# Interface review of a minibinder for an HTH arsR-type protein

The target is an HTH arsR-type domain-containing protein.

Target sequence: MNDQIIRVTRALNHPIRIQILYYLNDNQKSSVNNLVKQFDVSQPAISRHLRILEEAKLVKSEQVKQERYYSLEDKHVIKILDVLRRHVNEDF

Starting minibinder: SRRKRLRKIIQEAFSILLEAAPEKEKKPLRKAQKETMKAFEKGGAKGAFKTAEKNFEKMKISKTNASLALAVIALVGGGNILEEEQ

Predicted starting complex, target first:
């Protein structure tokens, strides 16, 4: 349990990774190339963010032909994130 | 009050876990919620965190979602839960 808490908190401690999670929630899945375009961040940086998210089991990937697609592991993570964001915005 | 708001936030985290949980785990998870809220009333966020963590370790629920719920409880407590001071 402690190791997974650490992985999750590290994964969530970056604004781009939070934005990726919400983007995937709205768009179901996305390729690395599409995320590069959406966030105007280099491909190596997007790939690193996605690896960190995948290691925390927040996203999953699937190889389809020549492209790797990412999606949320579980949409309930977004609901829990909404609780944290409301709490931070109101009184942290 | 701050305590009333913190209680509600912890309960919201449990509600999301219940929605995500396998049917077999919903009844134990409701019991874990009751125990956690009792521990919150008695020992605040630290008591709630320890009680929730012990219960979640016994369950077949998403470790990521359980970890997120524990992170919510830790943040509600002001970040002191993983440290020995206070």
């Amino acid at each position: 349990m402690n190791d997974q808490i650490i992985r999750v908190t590290r994964a969530l401690n970056h604004p781009i990774r939070i934005q990726i999670l919400y983007y995937l929630n709205d768009n179901q899945k996305s390729s690395v190339n599409n995320l590069v375009k959406q966030f105007d961040v280099s491909q190596p940086a997007i790939s690193r963010h996605l690896r960190i998210l995948e290691e925390a089991k927040l996203v999953k990937s699937e190889q389809v032909k020549q492209e790797r697609y990412y999606s949320l592991e579980d949409k309930h993570v977004i609901k829990i994130l909404d609780v944290l964001r409301r709490h931070v915005n109101e009184d942290f | 009050s701050r305590r009333k708001r913190l209680r509600k936030i912890i309960q919201e985290a449990f509600s999301i876990l219940l929605e995500a949980a396998p049917e077999k785990e919903k009844k134990p998870l409701r019991k874990a919620q009751k125990e956690t809220m009792k521990a919150f009333e008695k020992g605040g966020a630290k008591g709630a965190f320890k009680t929730a963590e012990k219960n979640f370790e016994k369950m077949k629920i998403s470790k990521t979602n359980a970890s997120l719920a524990l992170a919510v409880i830790a943040l509600v407590g002001g970040g002191n839960i993983l440290e020995e001071e206070q």

All structures and outcomes described here are computed predictions, not measurements.

## p.Leu68His + p.Val76Ile

The starting design is the first incumbent. On its helix 4, Leu68 rests against target Val8, Val77 and Ile80, while Val76 has no consistent partner. Relative to the incumbent, this variant is predicted to bind worse, and its placement is uncertain. Polar histidine plausibly suits that hydrophobic patch poorly, though neither swap is tested alone.

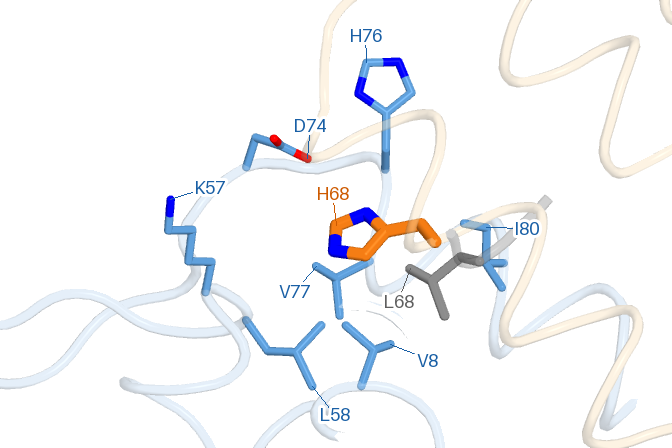
The p.Leu68His swap, old side chain gray and new orange, with target residues including Val8, Val77 and Ile80 in blue. Here and below, any dashes link polar atoms that lie close in one sampled model; the description keeps to bonds found in a majority of the models.

## p.Ala20Asn + p.Val76Thr

Binder Ala20, on helix 1, touches target His76; binder Val76 makes no lasting contact. The pair is likely a setback, with no dependable binding geometry. Asparagine may crowd the histidine, or threonine may unsettle binder helix 4.

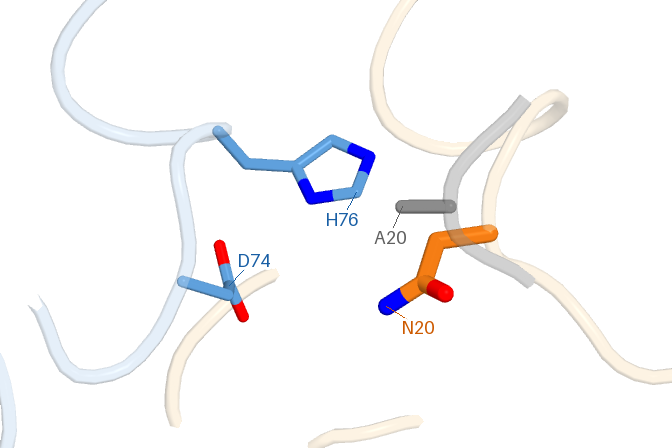
The p.Ala20Asn swap beside target Asp74 and His76.

## p.Arg5His + p.Glu53Trp

Binder Arg5, on helix 1, forms a salt bridge with target Asp91, and Glu53, on helix 3, grazes target Met1. With these swaps, predicted binding comes out about equal to the incumbent's, so neither is kept.

His5 meets target His87, and Trp53 lies against target Asn2 and Ile5. The salt bridge disappears, as does the packing of binder Glu19 and Leu75 against target His76 and Leu84, respectively. Gains and losses may cancel.

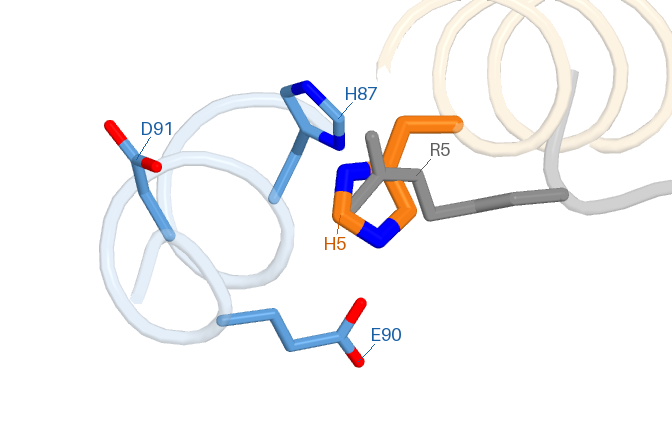
The p.Arg5His swap with target His87, Glu90 and Asp91.

## p.Glu19Arg

Glu19, on binder helix 1, touches target His76 and pairs with Lys79's positive charge. Should this swap be made, recognition of the target is expected to deteriorate. The new contacts are unresolved, but arginine presumably turns attraction to the lysine into repulsion.

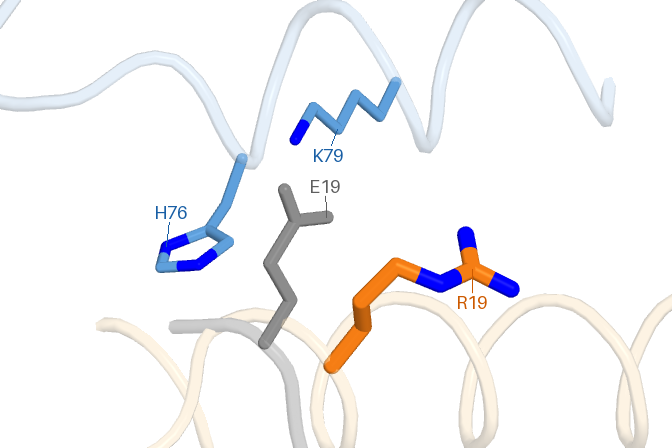
The p.Glu19Arg swap near target His76 and Lys79.

## p.Glu57Tyr + p.Leu68His

Binder Glu57, on helix 3, only brushes target Met1, whereas Leu68 covers target Val8, Val77 and Ile80. This variant is expected to bind worse than the incumbent and cannot be placed reliably. Both variants carrying His68 lose ground, which casts suspicion on histidine without isolating it.

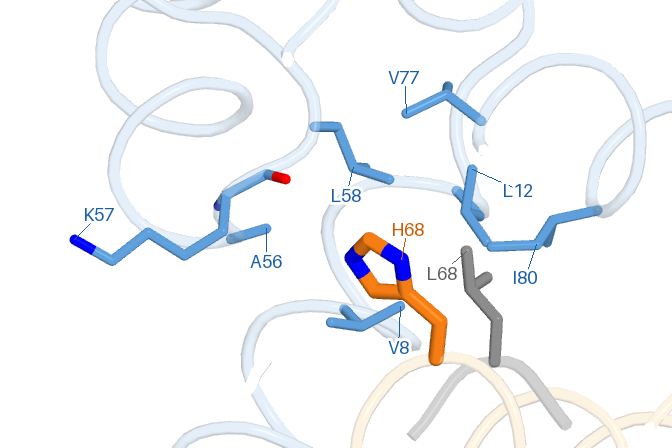
The p.Leu68His swap amid target Val8, Leu58, Val77 and Ile80.

## p.Val72Ile

Val72, on binder helix 4, contacts target Leu84. The swap is likely a step backward, leaving the binder's position in doubt. Isoleucine is also hydrophobic and just one carbon larger, so space here may be tight.

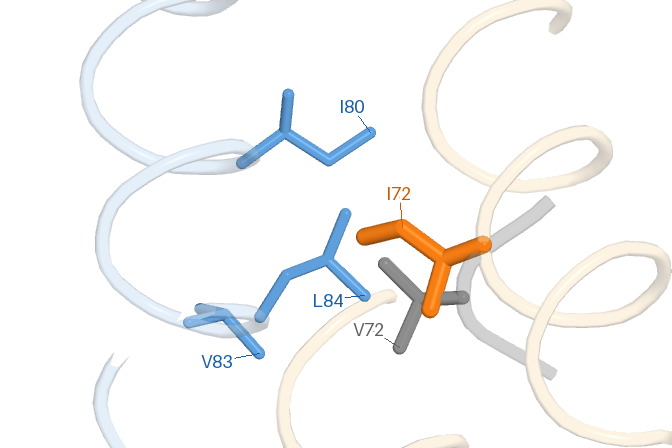
The p.Val72Ile swap with target Ile80, Val83 and Leu84.

## p.Glu12Ile

Glu12, on binder helix 1, makes a salt bridge to target Arg86. With isoleucine, modelled binding comes out weaker than the incumbent's. No trustworthy arrangement emerges, but losing the charge pair is a reasonable explanation.

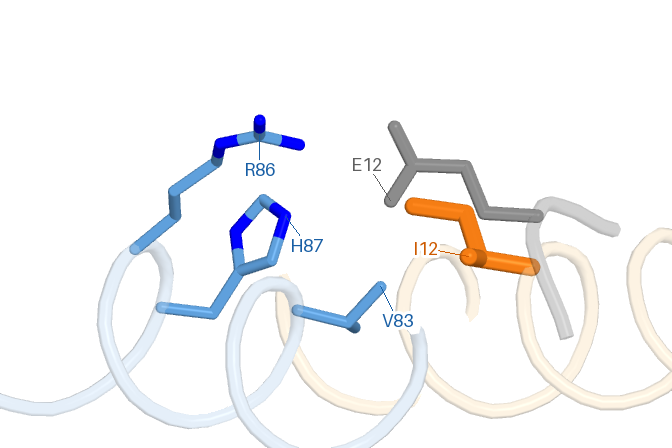
The p.Glu12Ile swap beside target Val83, Arg86 and His87.

## p.Leu70Ser

Leu70, on binder helix 4, leans on target Met1 and Ile5. Should serine replace it, recognition is expected to suffer. The resulting complex is uncertain; a short, polar side chain would presumably leave those hydrophobic partners uncovered.

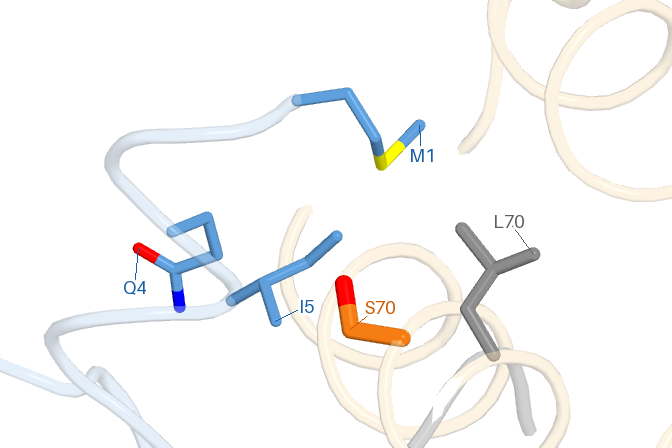
The p.Leu70Ser variant laid onto the earlier design's pose, with target Met1, Gln4 and Ile5.

## p.Ala66Val

Ala66, on binder helix 4, touches target Met1. Relative to the incumbent, the valine variant is predicted to bind worse. Its contacts cannot be assigned, though branched valine may fit poorly and generally favors helices less than alanine does.

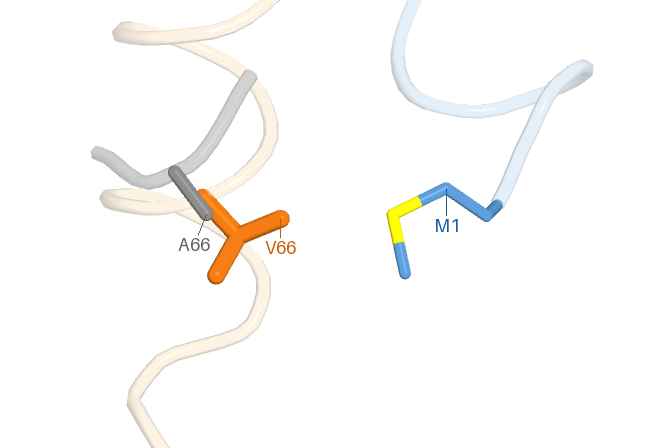
The p.Ala66Val swap next to target Met1.

## p.Glu19Val

Binder Glu19 lies against target His76 and bridges to Lys79. Valine here is likely a setback, with no well-defined complex. Since neutral and positive replacements both fare worse, the negative charge itself seems to matter.

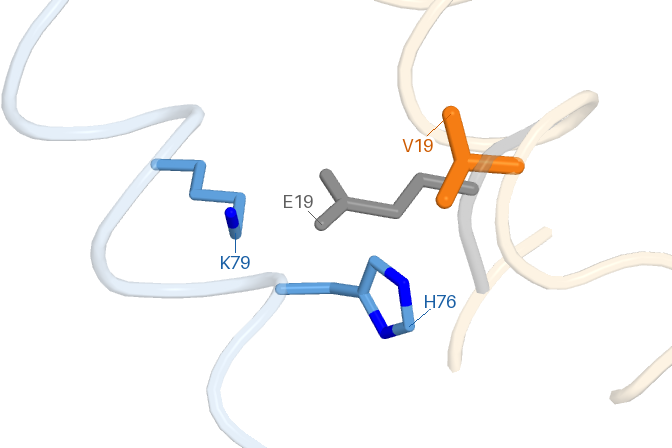
The p.Glu19Val swap with target His76 and Lys79.

## p.Ala66Gly + p.Leu70Val

Binder Ala66 and Leu70 share target Met1, and Leu70 also reaches target Ile5. With both shortened, computed binding comes out weaker than the incumbent's, and the docking is unclear. Reduced hydrophobic cover or a less stable helix could be responsible, through either swap.

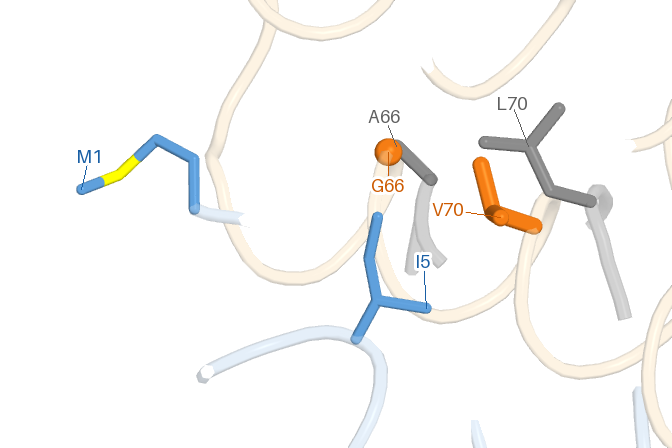
The p.Ala66Gly + p.Leu70Val swaps near target Met1 and Ile5.

## p.Ser67Leu

Ser67, on binder helix 4, sits against target Gln4 and Ile5. Should it become leucine, recognition is predicted to decline. The geometry is unsettled, but the helices may approach too closely here to admit a bulky residue.

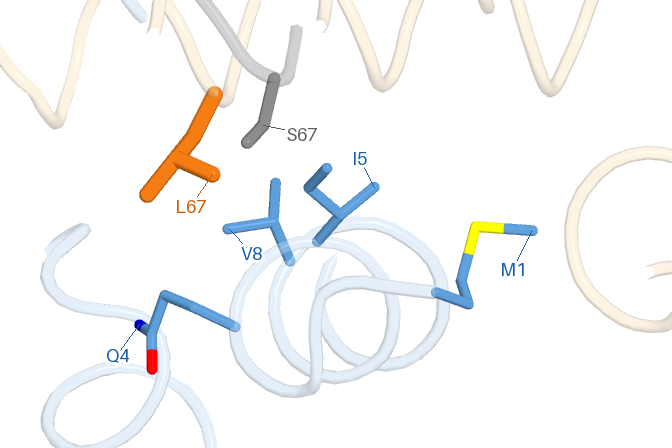
The p.Ser67Leu swap among target Met1, Gln4, Ile5 and Val8.

## p.Val72Glu

Binder Val72 makes a hydrophobic contact with target Leu84. The glutamate variant is predicted to bind worse than the incumbent and finds no convincing placement. Burying a charge is usually costly; together with the isoleucine result, this suggests a site for something compact and nonpolar.

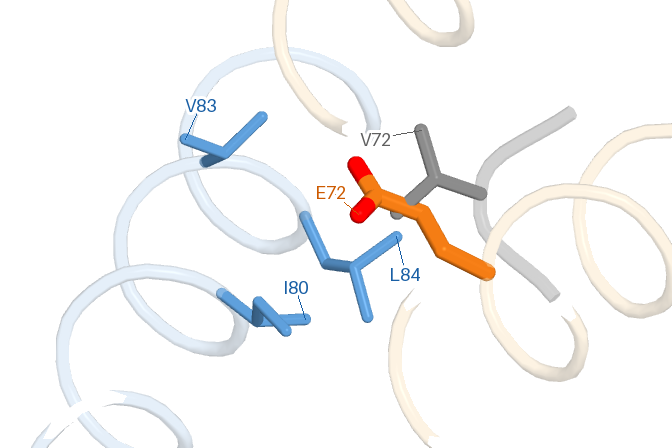
The p.Val72Glu swap beside target Ile80, Val83 and Leu84.

## p.Glu85Leu

Glu85, on binder helix 5, has no persistent contact with the target. The swap is likely an improvement, and this variant becomes the incumbent.

Leu85 nestles against target Asn2, Ile5 and Ile6, plausibly covering isoleucines that a charged glutamate suits poorly. Elsewhere, binder Lys8 gains target His87 and binder Leu68 gains target Leu58, while binder Glu19 and Leu75 lose target His76 and Leu84, respectively.

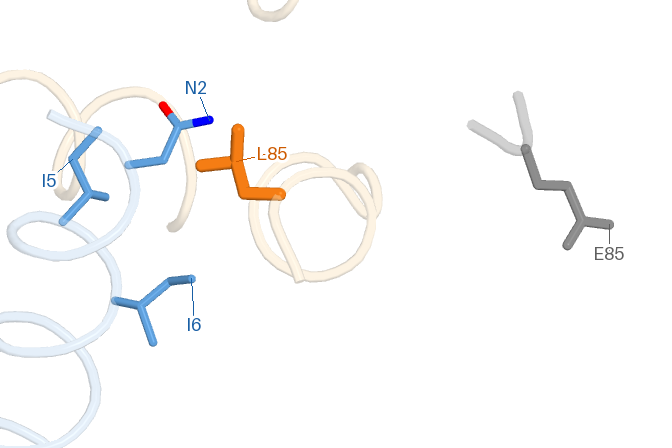
The p.Glu85Leu swap with target Asn2, Ile5 and Ile6, the unswapped binder laid onto the variant's pose.

## p.Asn65Leu

Asn65, on binder helix 4, hydrogen-bonds to target Asp74. With leucine, predicted binding comes out far stronger than the incumbent's, and the swap is carried forward alongside Leu85.

Leu65 contacts target Asp74, His76, Val77 and Ile80. Filling this partly hydrophobic site appears to be worth much more than the hydrogen bond. Binder Ile9 also picks up target Val83, binder Glu19 regains target His76, and binder Thr64 hydrogen-bonds to the backbone of target Lys57. Binder Ala66, Ser67 and Leu68 release target Met1, Ile5 and Val8, respectively, suggesting some reseating.

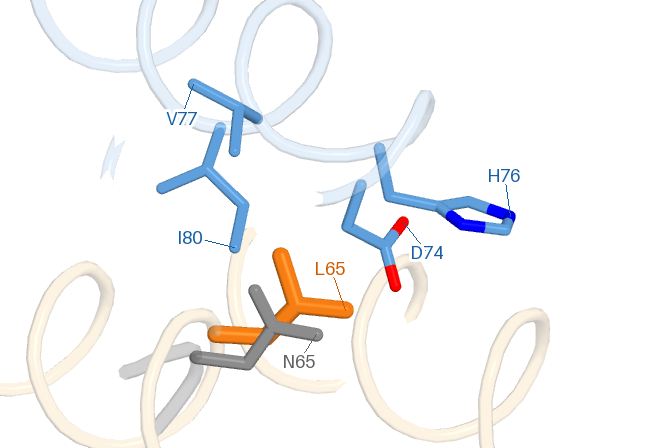
The p.Asn65Leu swap amid target Asp74, His76, Val77 and Ile80.

## p.Ile9Met + p.Ala13Leu

On binder helix 1, Ile9 contacts target Val83 and His87, while Ala13 scarcely reaches Val83. Should both swaps be made, recognition is expected to improve, so both join the incumbent.

Met9 keeps target His87, and Leu13 takes over Val83. The larger leucine may fill space that alanine leaves empty, but the two contributions cannot be separated.

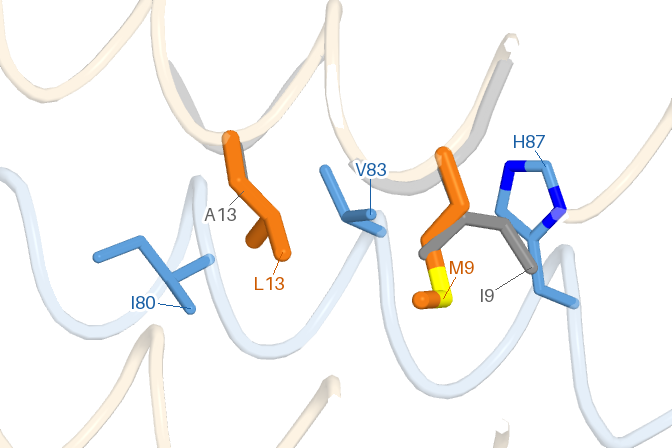
The p.Ile9Met + p.Ala13Leu swaps with target Ile80, Val83 and His87.

## Final design: p.Ile9Met + p.Ala13Leu + p.Asn65Leu + p.Glu85Leu

The best design overall has a confidently modelled interface and is predicted to bind far better than the start.

Final sequence: SRRKRLRKMIQELFSILLEAAPEKEKKPLRKAQKETMKAFEKGGAKGAFKTAEKNFEKMKISKTLASLALAVIALVGGGNILEELQ

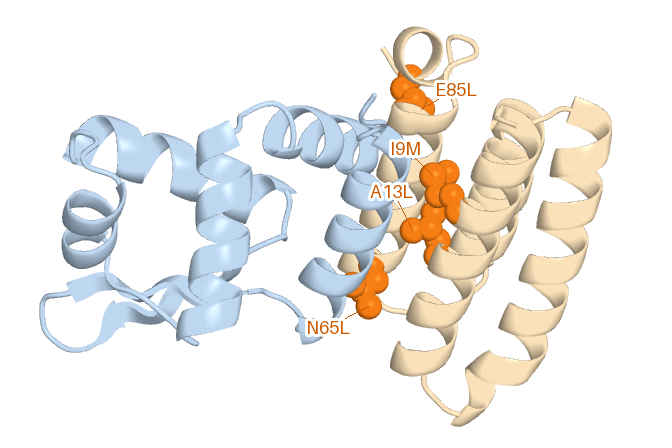
The whole final complex, target pale blue and binder pale orange, with side chains that differ from the start as orange spheres.

## What this target wants

The predictions favor hydrophobic cover along the target's helices. Binder Leu65, the largest single gain, joins Leu68 over target Val77 and Ile80. Binder Leu70 and Leu85 cover the target's N-terminal stretch around Ile5, while Met9 and Leu13, favored as a pair, meet target His87 and Val83.

Complementary charges flank this surface. The predictions favor keeping binder Glu12 and Glu19 opposite target Arg86 and Lys79. Binder Arg5, which ends up paired with target Glu90, looks more negotiable.

Added bulk is not favored everywhere: binder positions 66, 67 and 72 do best, among the residues tried, as alanine, serine and valine. The predictions argue against enlarging them, removing either of those glutamates, or placing polar side chains at binder positions 70, 72 and, less certainly, 68.